# Antibody variants against Cas2

The target is the CRISPR-associated endoribonuclease Cas2 from a Leptospiraceae bacterium.

Target sequence: MKNLWIISYDISNPKRLRKVAKFLEGYGTRIQESVFKVYVNDRDIEKIKWELTKKIEEIDSIFYFRFCNSCAERIQNQNPKLFQFDKDLTFRIF

Starting Fv, with heavy (HC) and light (LC) chains each numbered sequentially: VH: EVQLQQSGAELVRPGALVKLSCKASGFTLARKRIHWVKQRPEQGLEWIGWILSAKRVIIYDPRFRGKASITADTSSNTAYLQLSSLTSEDAAVYYCATGARGIAGTPYYWGQGTTLTVSA VL: DIQMTQSPSSLFASLGGKVTITCKASQDITGELAWFQHKPGKGPRLLIHYAKHLAPGIPSRFSGSGSGRDYSFSISNLEPEDIATYYCLQLSNGMTFGGGTKLEIK

All structures and binding changes here are computed, and none has been checked by measurement.

## 1. Is the HC G105T + LC T30P variant predicted to strengthen or weaken binding?

Predicted to weaken it greatly, so the starting design remains the reference. HC G105, in CDR-H3, makes a backbone hydrogen bond to target E58. LC T30, in CDR-L1, rests against target W5 and I45 and hydrogen-bonds to K49. Both replacements restrict loop backbones, but with no reliable pose, neither can be singled out.

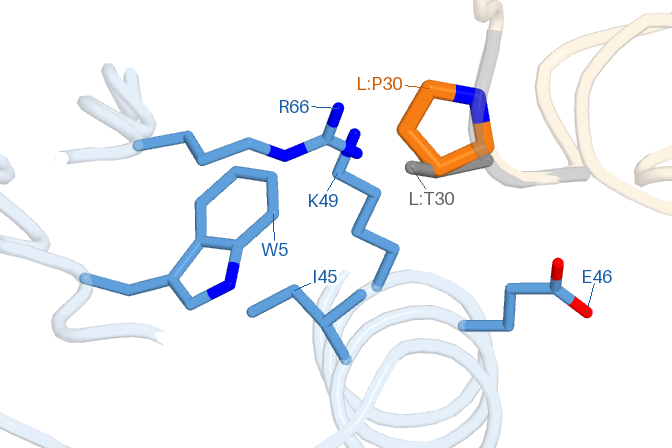
LC T30P laid onto the reference pose near target W5, I45 and K49, with the old side chain gray, the new one orange and target residues blue. Only one of the repeated predictions is pictured each time, with dashes for its possible hydrogen bonds; only those that persist from model to model count as bonds in the text.

## 2. Does HC R101N + LC E32D weaken or strengthen the modelled association?

It does neither, and the reference stays. The shorter LC D32 keeps the salt bridge to target K49. Neutral HC N101 only grazes target E57, where arginine formed a salt bridge, and HC K32 loses its bridge to target E58. Those two bridges seem dispensable in this combination.

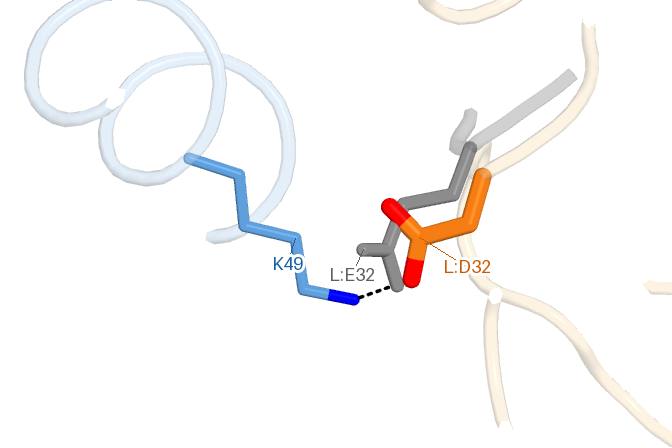
LC E32D beside target K49.

## 3. Would HC V57D tighten or loosen the predicted grip?

Tighten it, and this variant becomes the reference. Neither residue at this CDR-H2 position touches the target steadily. Elsewhere, HC R31 gains contact with target I59, while HC A54 leaves I59 and HC A104 leaves target E58. The effect is probably indirect, and the contacts do not explain it.

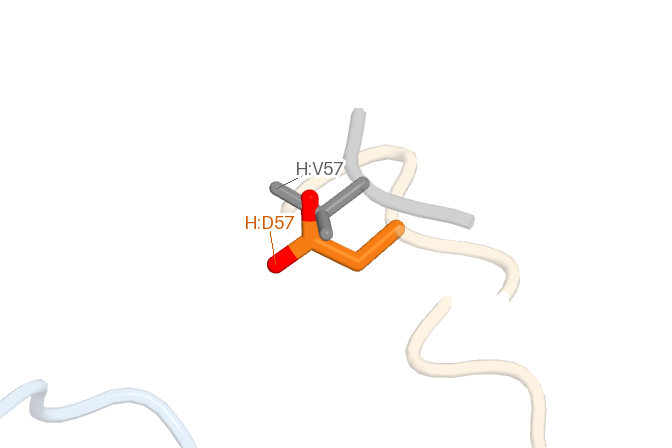
HC V57D, with no target residue close enough to draw.

## 4. Is HC I58T + HC A104H + LC S92Y predicted to strengthen or weaken binding?

Predicted to weaken it sharply. In the reference, HC A104 makes a backbone hydrogen bond to target T53; histidine lies against target E58 instead. LC Y92 only brushes target K49, and HC position 58 stays out of steady contact. The pose shifts, perhaps to accommodate the added bulk.

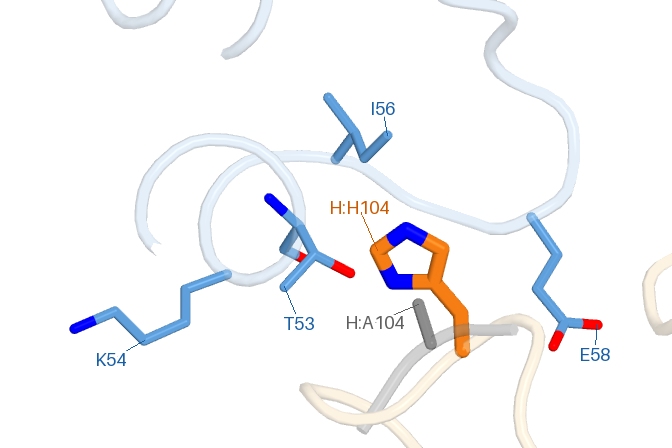
HC A104H near target T53, I56 and E58.

## 5. Does LC Y50V weaken or strengthen the modelled association?

It weakens it. The CDR-L2 tyrosine spans K49, W50 and T53 on a target helix, whereas valine reaches only W50. LC H49 also loses W50, and new CDR-H3 contacts with target I56, E57 and E58 do not compensate. The broad ring appears to suit this surface.

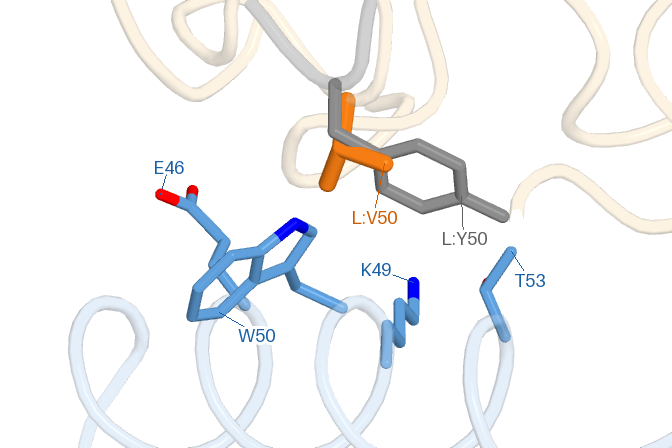
LC Y50V near target K49, W50 and T53.

## 6. Would LC E32Y tighten or loosen the predicted grip?

Loosen it considerably. Tyrosine still lies against target K49 but cannot form the salt bridge. The HC K32 bridge to target E58 and the HC A104 hydrogen bond to target T53 also go. Since aspartate was tolerated, negative charge probably matters more here than length.

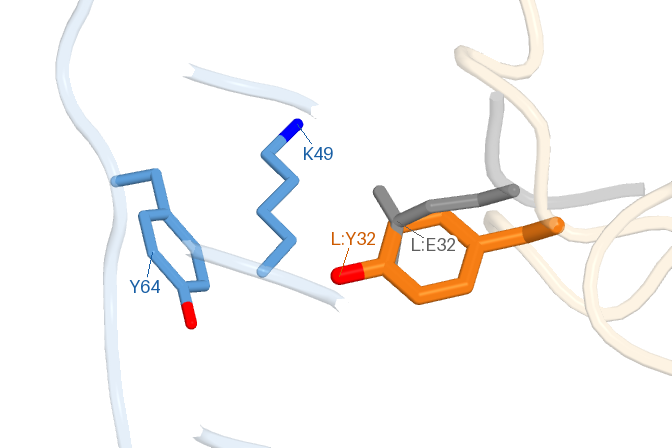
LC E32Y near target K49 and Y64.

## 7. Is LC T30S + LC G31T + LC H53Y predicted to strengthen or weaken binding?

Predicted to weaken it greatly, leaving the placement uncertain. Serine removes a methyl group beside target W5 and I45, threonine adds a side chain near target E46, and tyrosine enlarges the ring against target W50. Their effects cannot be separated.

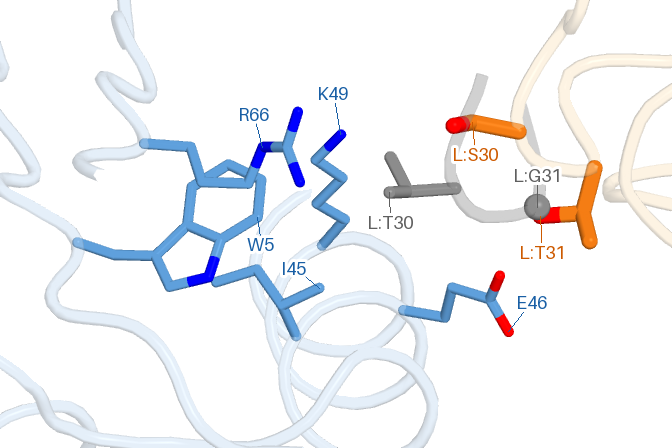
LC T30S + LC G31T near target W5, I45, E46 and K49.

## 8. Does HC R31Y + HC L52D weaken or strengthen the modelled association?

It weakens it severely, and no dependable pose emerges. Both original residues touch target I59. Aspartate may be a poor neighbour for that hydrophobic side chain and the acidic residues around it, though losing the arginine could also contribute.

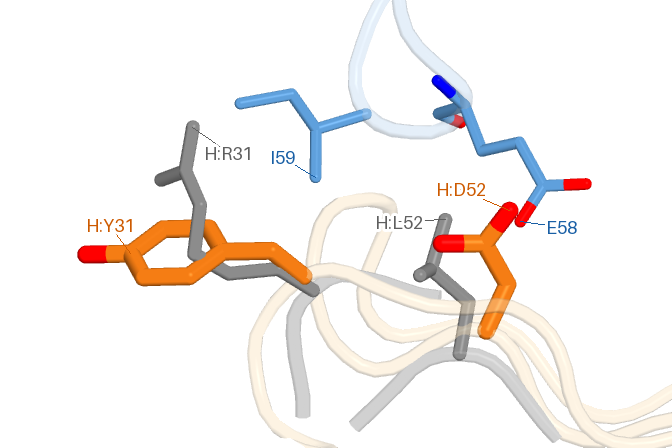
HC R31Y + HC L52D laid onto the reference pose near target E58 and I59.

## 9. Would HC G105S tighten or loosen the predicted grip?

Loosen it greatly, with no trustworthy pose. The glycine backbone hydrogen-bonds to target E58. With its present neighbours, this position may need glycine's flexibility or small size to make that bond.

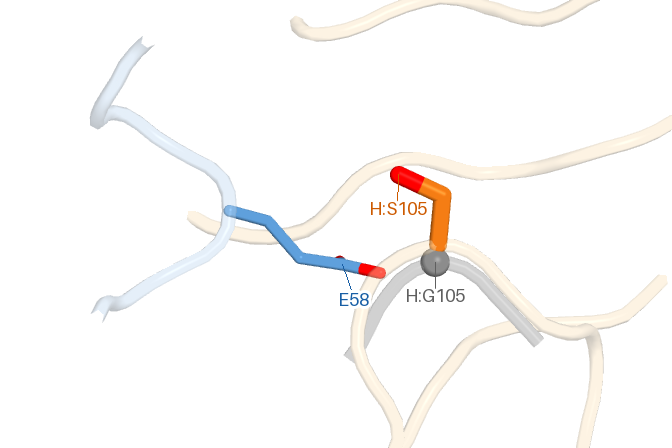
HC G105S laid onto the reference pose beside target E58.

## 10. Is HC R101K + LC T30N + LC Y50H predicted to strengthen or weaken binding?

Predicted to weaken it sharply, leaving the complex ill defined. Lysine preserves the charge facing target E57. Asparagine brings more polarity to target W5 and I45, and histidine offers a smaller ring to K49, W50 and T53. Lost nonpolar contact is a plausible cause.

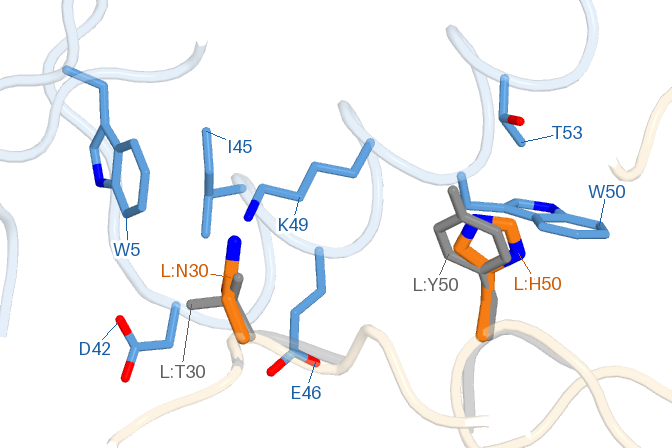
LC T30N + LC Y50H laid onto the reference pose near target W5, I45, K49, W50 and T53.

## 11. Does HC R101N + LC E32K + LC Y50N weaken or strengthen the modelled association?

It weakens it greatly, and the binder finds no clear position. HC R101N, facing target E57, was tolerated in variant 2, so suspicion falls on the light chain. Lysine sets a like charge against target K49, and asparagine removes the ring covering target W50 and T53.

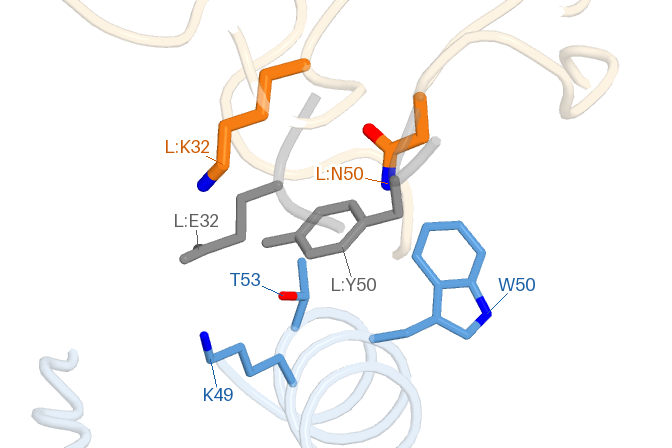
LC Y50N + LC E32K near target K49, W50 and T53.

## 12. Would HC G99R + LC E32D tighten or loosen the predicted grip?

Loosen it severely, with the pose in doubt. LC D32 kept its bridge to target K49 in variant 2, making the arginine the likelier cause. HC G99 only skims target E58, and a long side chain may crowd CDR-H3 despite its complementary charge.

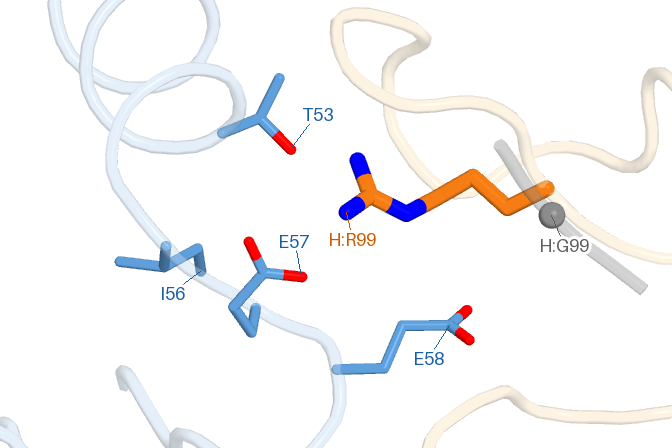
HC G99R near target T53, I56, E57 and E58.

## 13. Is HC A104R + LC T30S + LC H53Y predicted to strengthen or weaken binding?

Predicted to weaken it greatly, without a credible pose. Arginine adds bulk where the HC A104 backbone bonds to target T53. The light-chain replacements, beside target W5 and W50, also appear in variant 7, which fared similarly, so arginine need not be responsible.

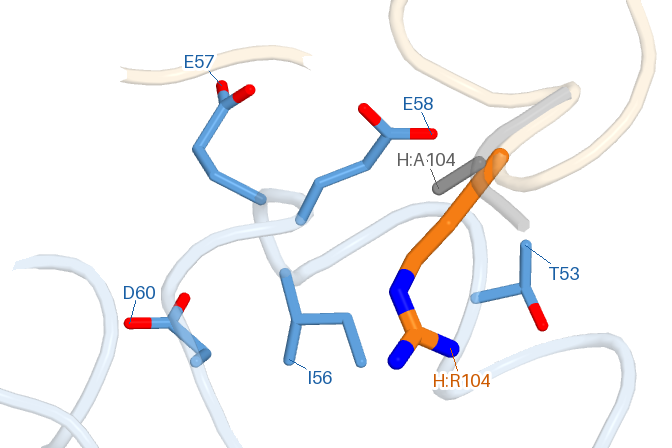
HC A104R near target T53, I56, E57 and E58.

## 14. Does HC R33G weaken or strengthen the modelled association?

It weakens it sharply, and the placement becomes unreliable. This CDR-H1 arginine lies against target E58 and shares a hydrogen bond with it that involves the backbone. Glycine removes both bulk and positive charge beside an acidic loop, and may also make CDR-H1 floppier.

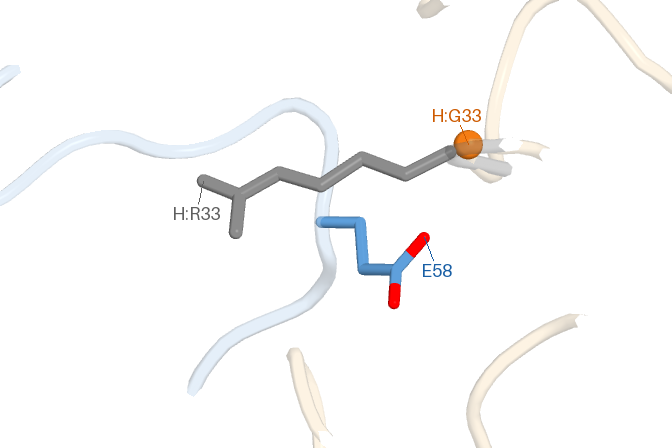
HC R33G beside target E58.

## 15. Would HC R31W + LC G31Y tighten or loosen the predicted grip?

Loosen it. Tryptophan keeps the contact with target I59, and tyrosine reaches target D42 and E46. LC K52 gains a salt bridge to E46, but LC T30 leaves target I45 and bonds to K49 through the backbone instead. These contacts do not clearly explain the decline.

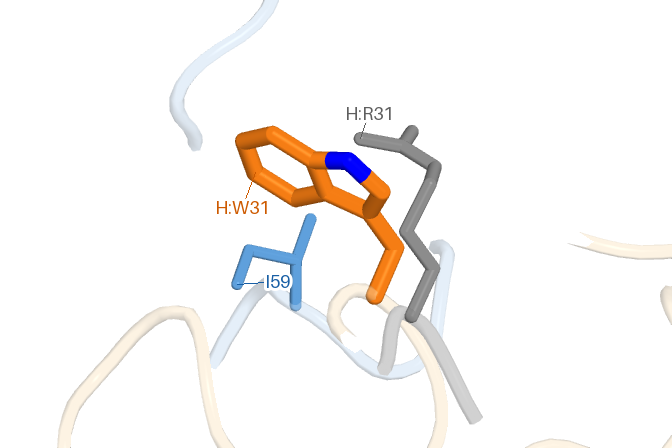
HC R31W beside target I59.

## 16. Is HC A104P + LC G31V predicted to strengthen or weaken binding?

Predicted to strengthen it, making this the new reference. Proline trades the backbone hydrogen bond to target T53 for close contact with T53 and E58, and may stiffen CDR-H3. Valine settles against target E46, which glycine hardly reached. LC T30 moves from target W5 and I45 toward K49, and LC D28 no longer sits near the like-charged target D42. Either replacement could account for the gain.

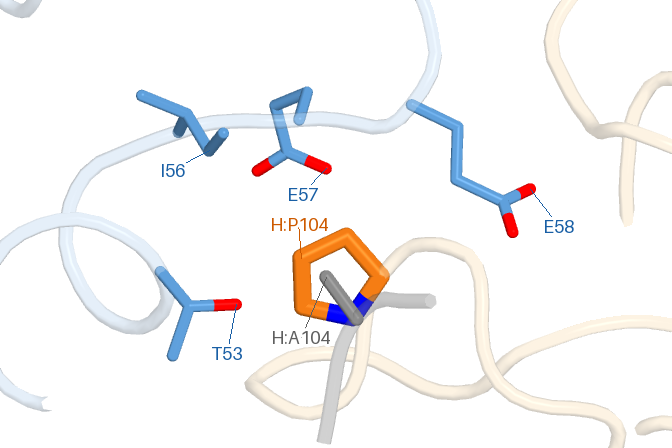
HC A104P near target T53, I56, E57 and E58.

## 17. Does HC G105T + LC T30I + LC L91F weaken or strengthen the modelled association?

It strengthens it, and the variant becomes the reference. LC I30 gives up threonine's hydrogen bond to target R66, but restores contact with W5 and makes a backbone hydrogen bond to K49. LC position 91 has no steady contact before or after.

HC T105 loses glycine's bond to target E58 and only grazes T53. However, the HC G99 backbone now bonds to E58, and HC P104 extends to target I56 and E57. A rearranged loop may explain why threonine is accepted here, unlike in variant 1, though no single replacement can take the credit.

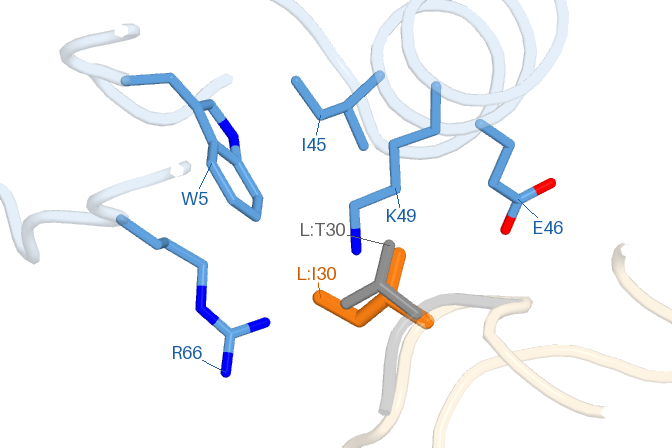
LC T30I near target W5, K49 and R66.

## 18. Would LC H49V tighten or loosen the predicted grip?

Loosen it considerably. Valine at this framework position still touches target W50, and LC K52 and LC H53 gain polar contacts with target E46. However, HC G99 loses its bond to target E58, and HC P104 leaves I56 and E57. The histidine may help hold CDR-H3 in place.

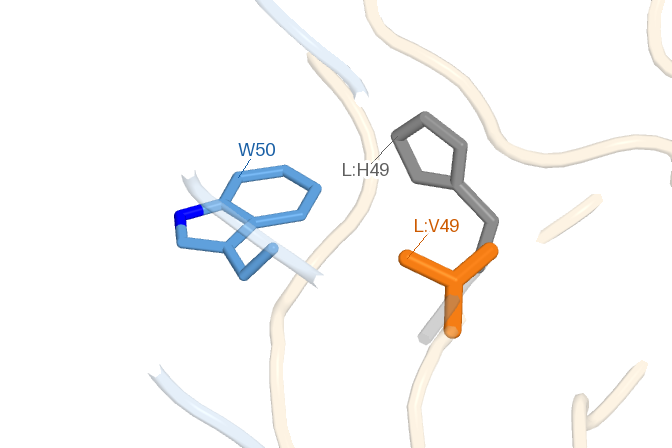
LC H49V beside target W50.

## What does this target want from a binder?

Variant 17 is the best overall, with a confidently modelled interface and much stronger predicted binding than the start. It carries HC V57D + HC A104P + HC G105T + LC T30I + LC G31V + LC L91F.

Final sequence: VH: EVQLQQSGAELVRPGALVKLSCKASGFTLARKRIHWVKQRPEQGLEWIGWILSAKRDIIYDPRFRGKASITADTSSNTAYLQLSSLTSEDAAVYYCATGARGIPTTPYYWGQGTTLTVSA VL: DIQMTQSPSSLFASLGGKVTITCKASQDIIVELAWFQHKPGKGPRLLIHYAKHLAPGIPSRFSGSGSGRDYSFSISNLEPEDIATYYCLQFSNGMTFGGGTKLEIK

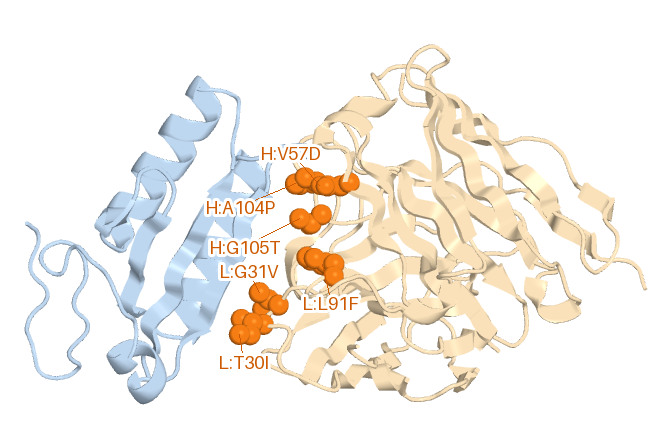
The whole final complex, with the target pale blue, the binder pale orange and the side chains that differ from the start as orange spheres.

Along the target helix, the predictions favor an acid at LC 32 for K49, tyrosine at LC 50 across K49, W50 and T53, and histidines at LC 49 and LC 53 against W50. Compact hydrophobic residues at LC 30 and LC 31 appear to suit target W5 and E46, while LC D28 pairs with target R66.

At the target's acidic loop, they favor proline at HC 104 against T53 and I56 to E58, with the HC G99 backbone bonding to E58. Basic HC R31, K32 and K55 pair with target E57, E58 and D10 respectively, and HC L52 covers target I59. Arginine at HC 33 and aspartate at HC 57 also seem worth keeping, although neither is a steady contact in the final model.

The predictions argue against removing the charge at LC 32, shrinking LC 49 or LC 50, stripping HC 33 to glycine, or changing HC G105 without support from other replacements. Large side chains at HC 99 and HC 104 also look unfavorable, though they were tried only in combinations.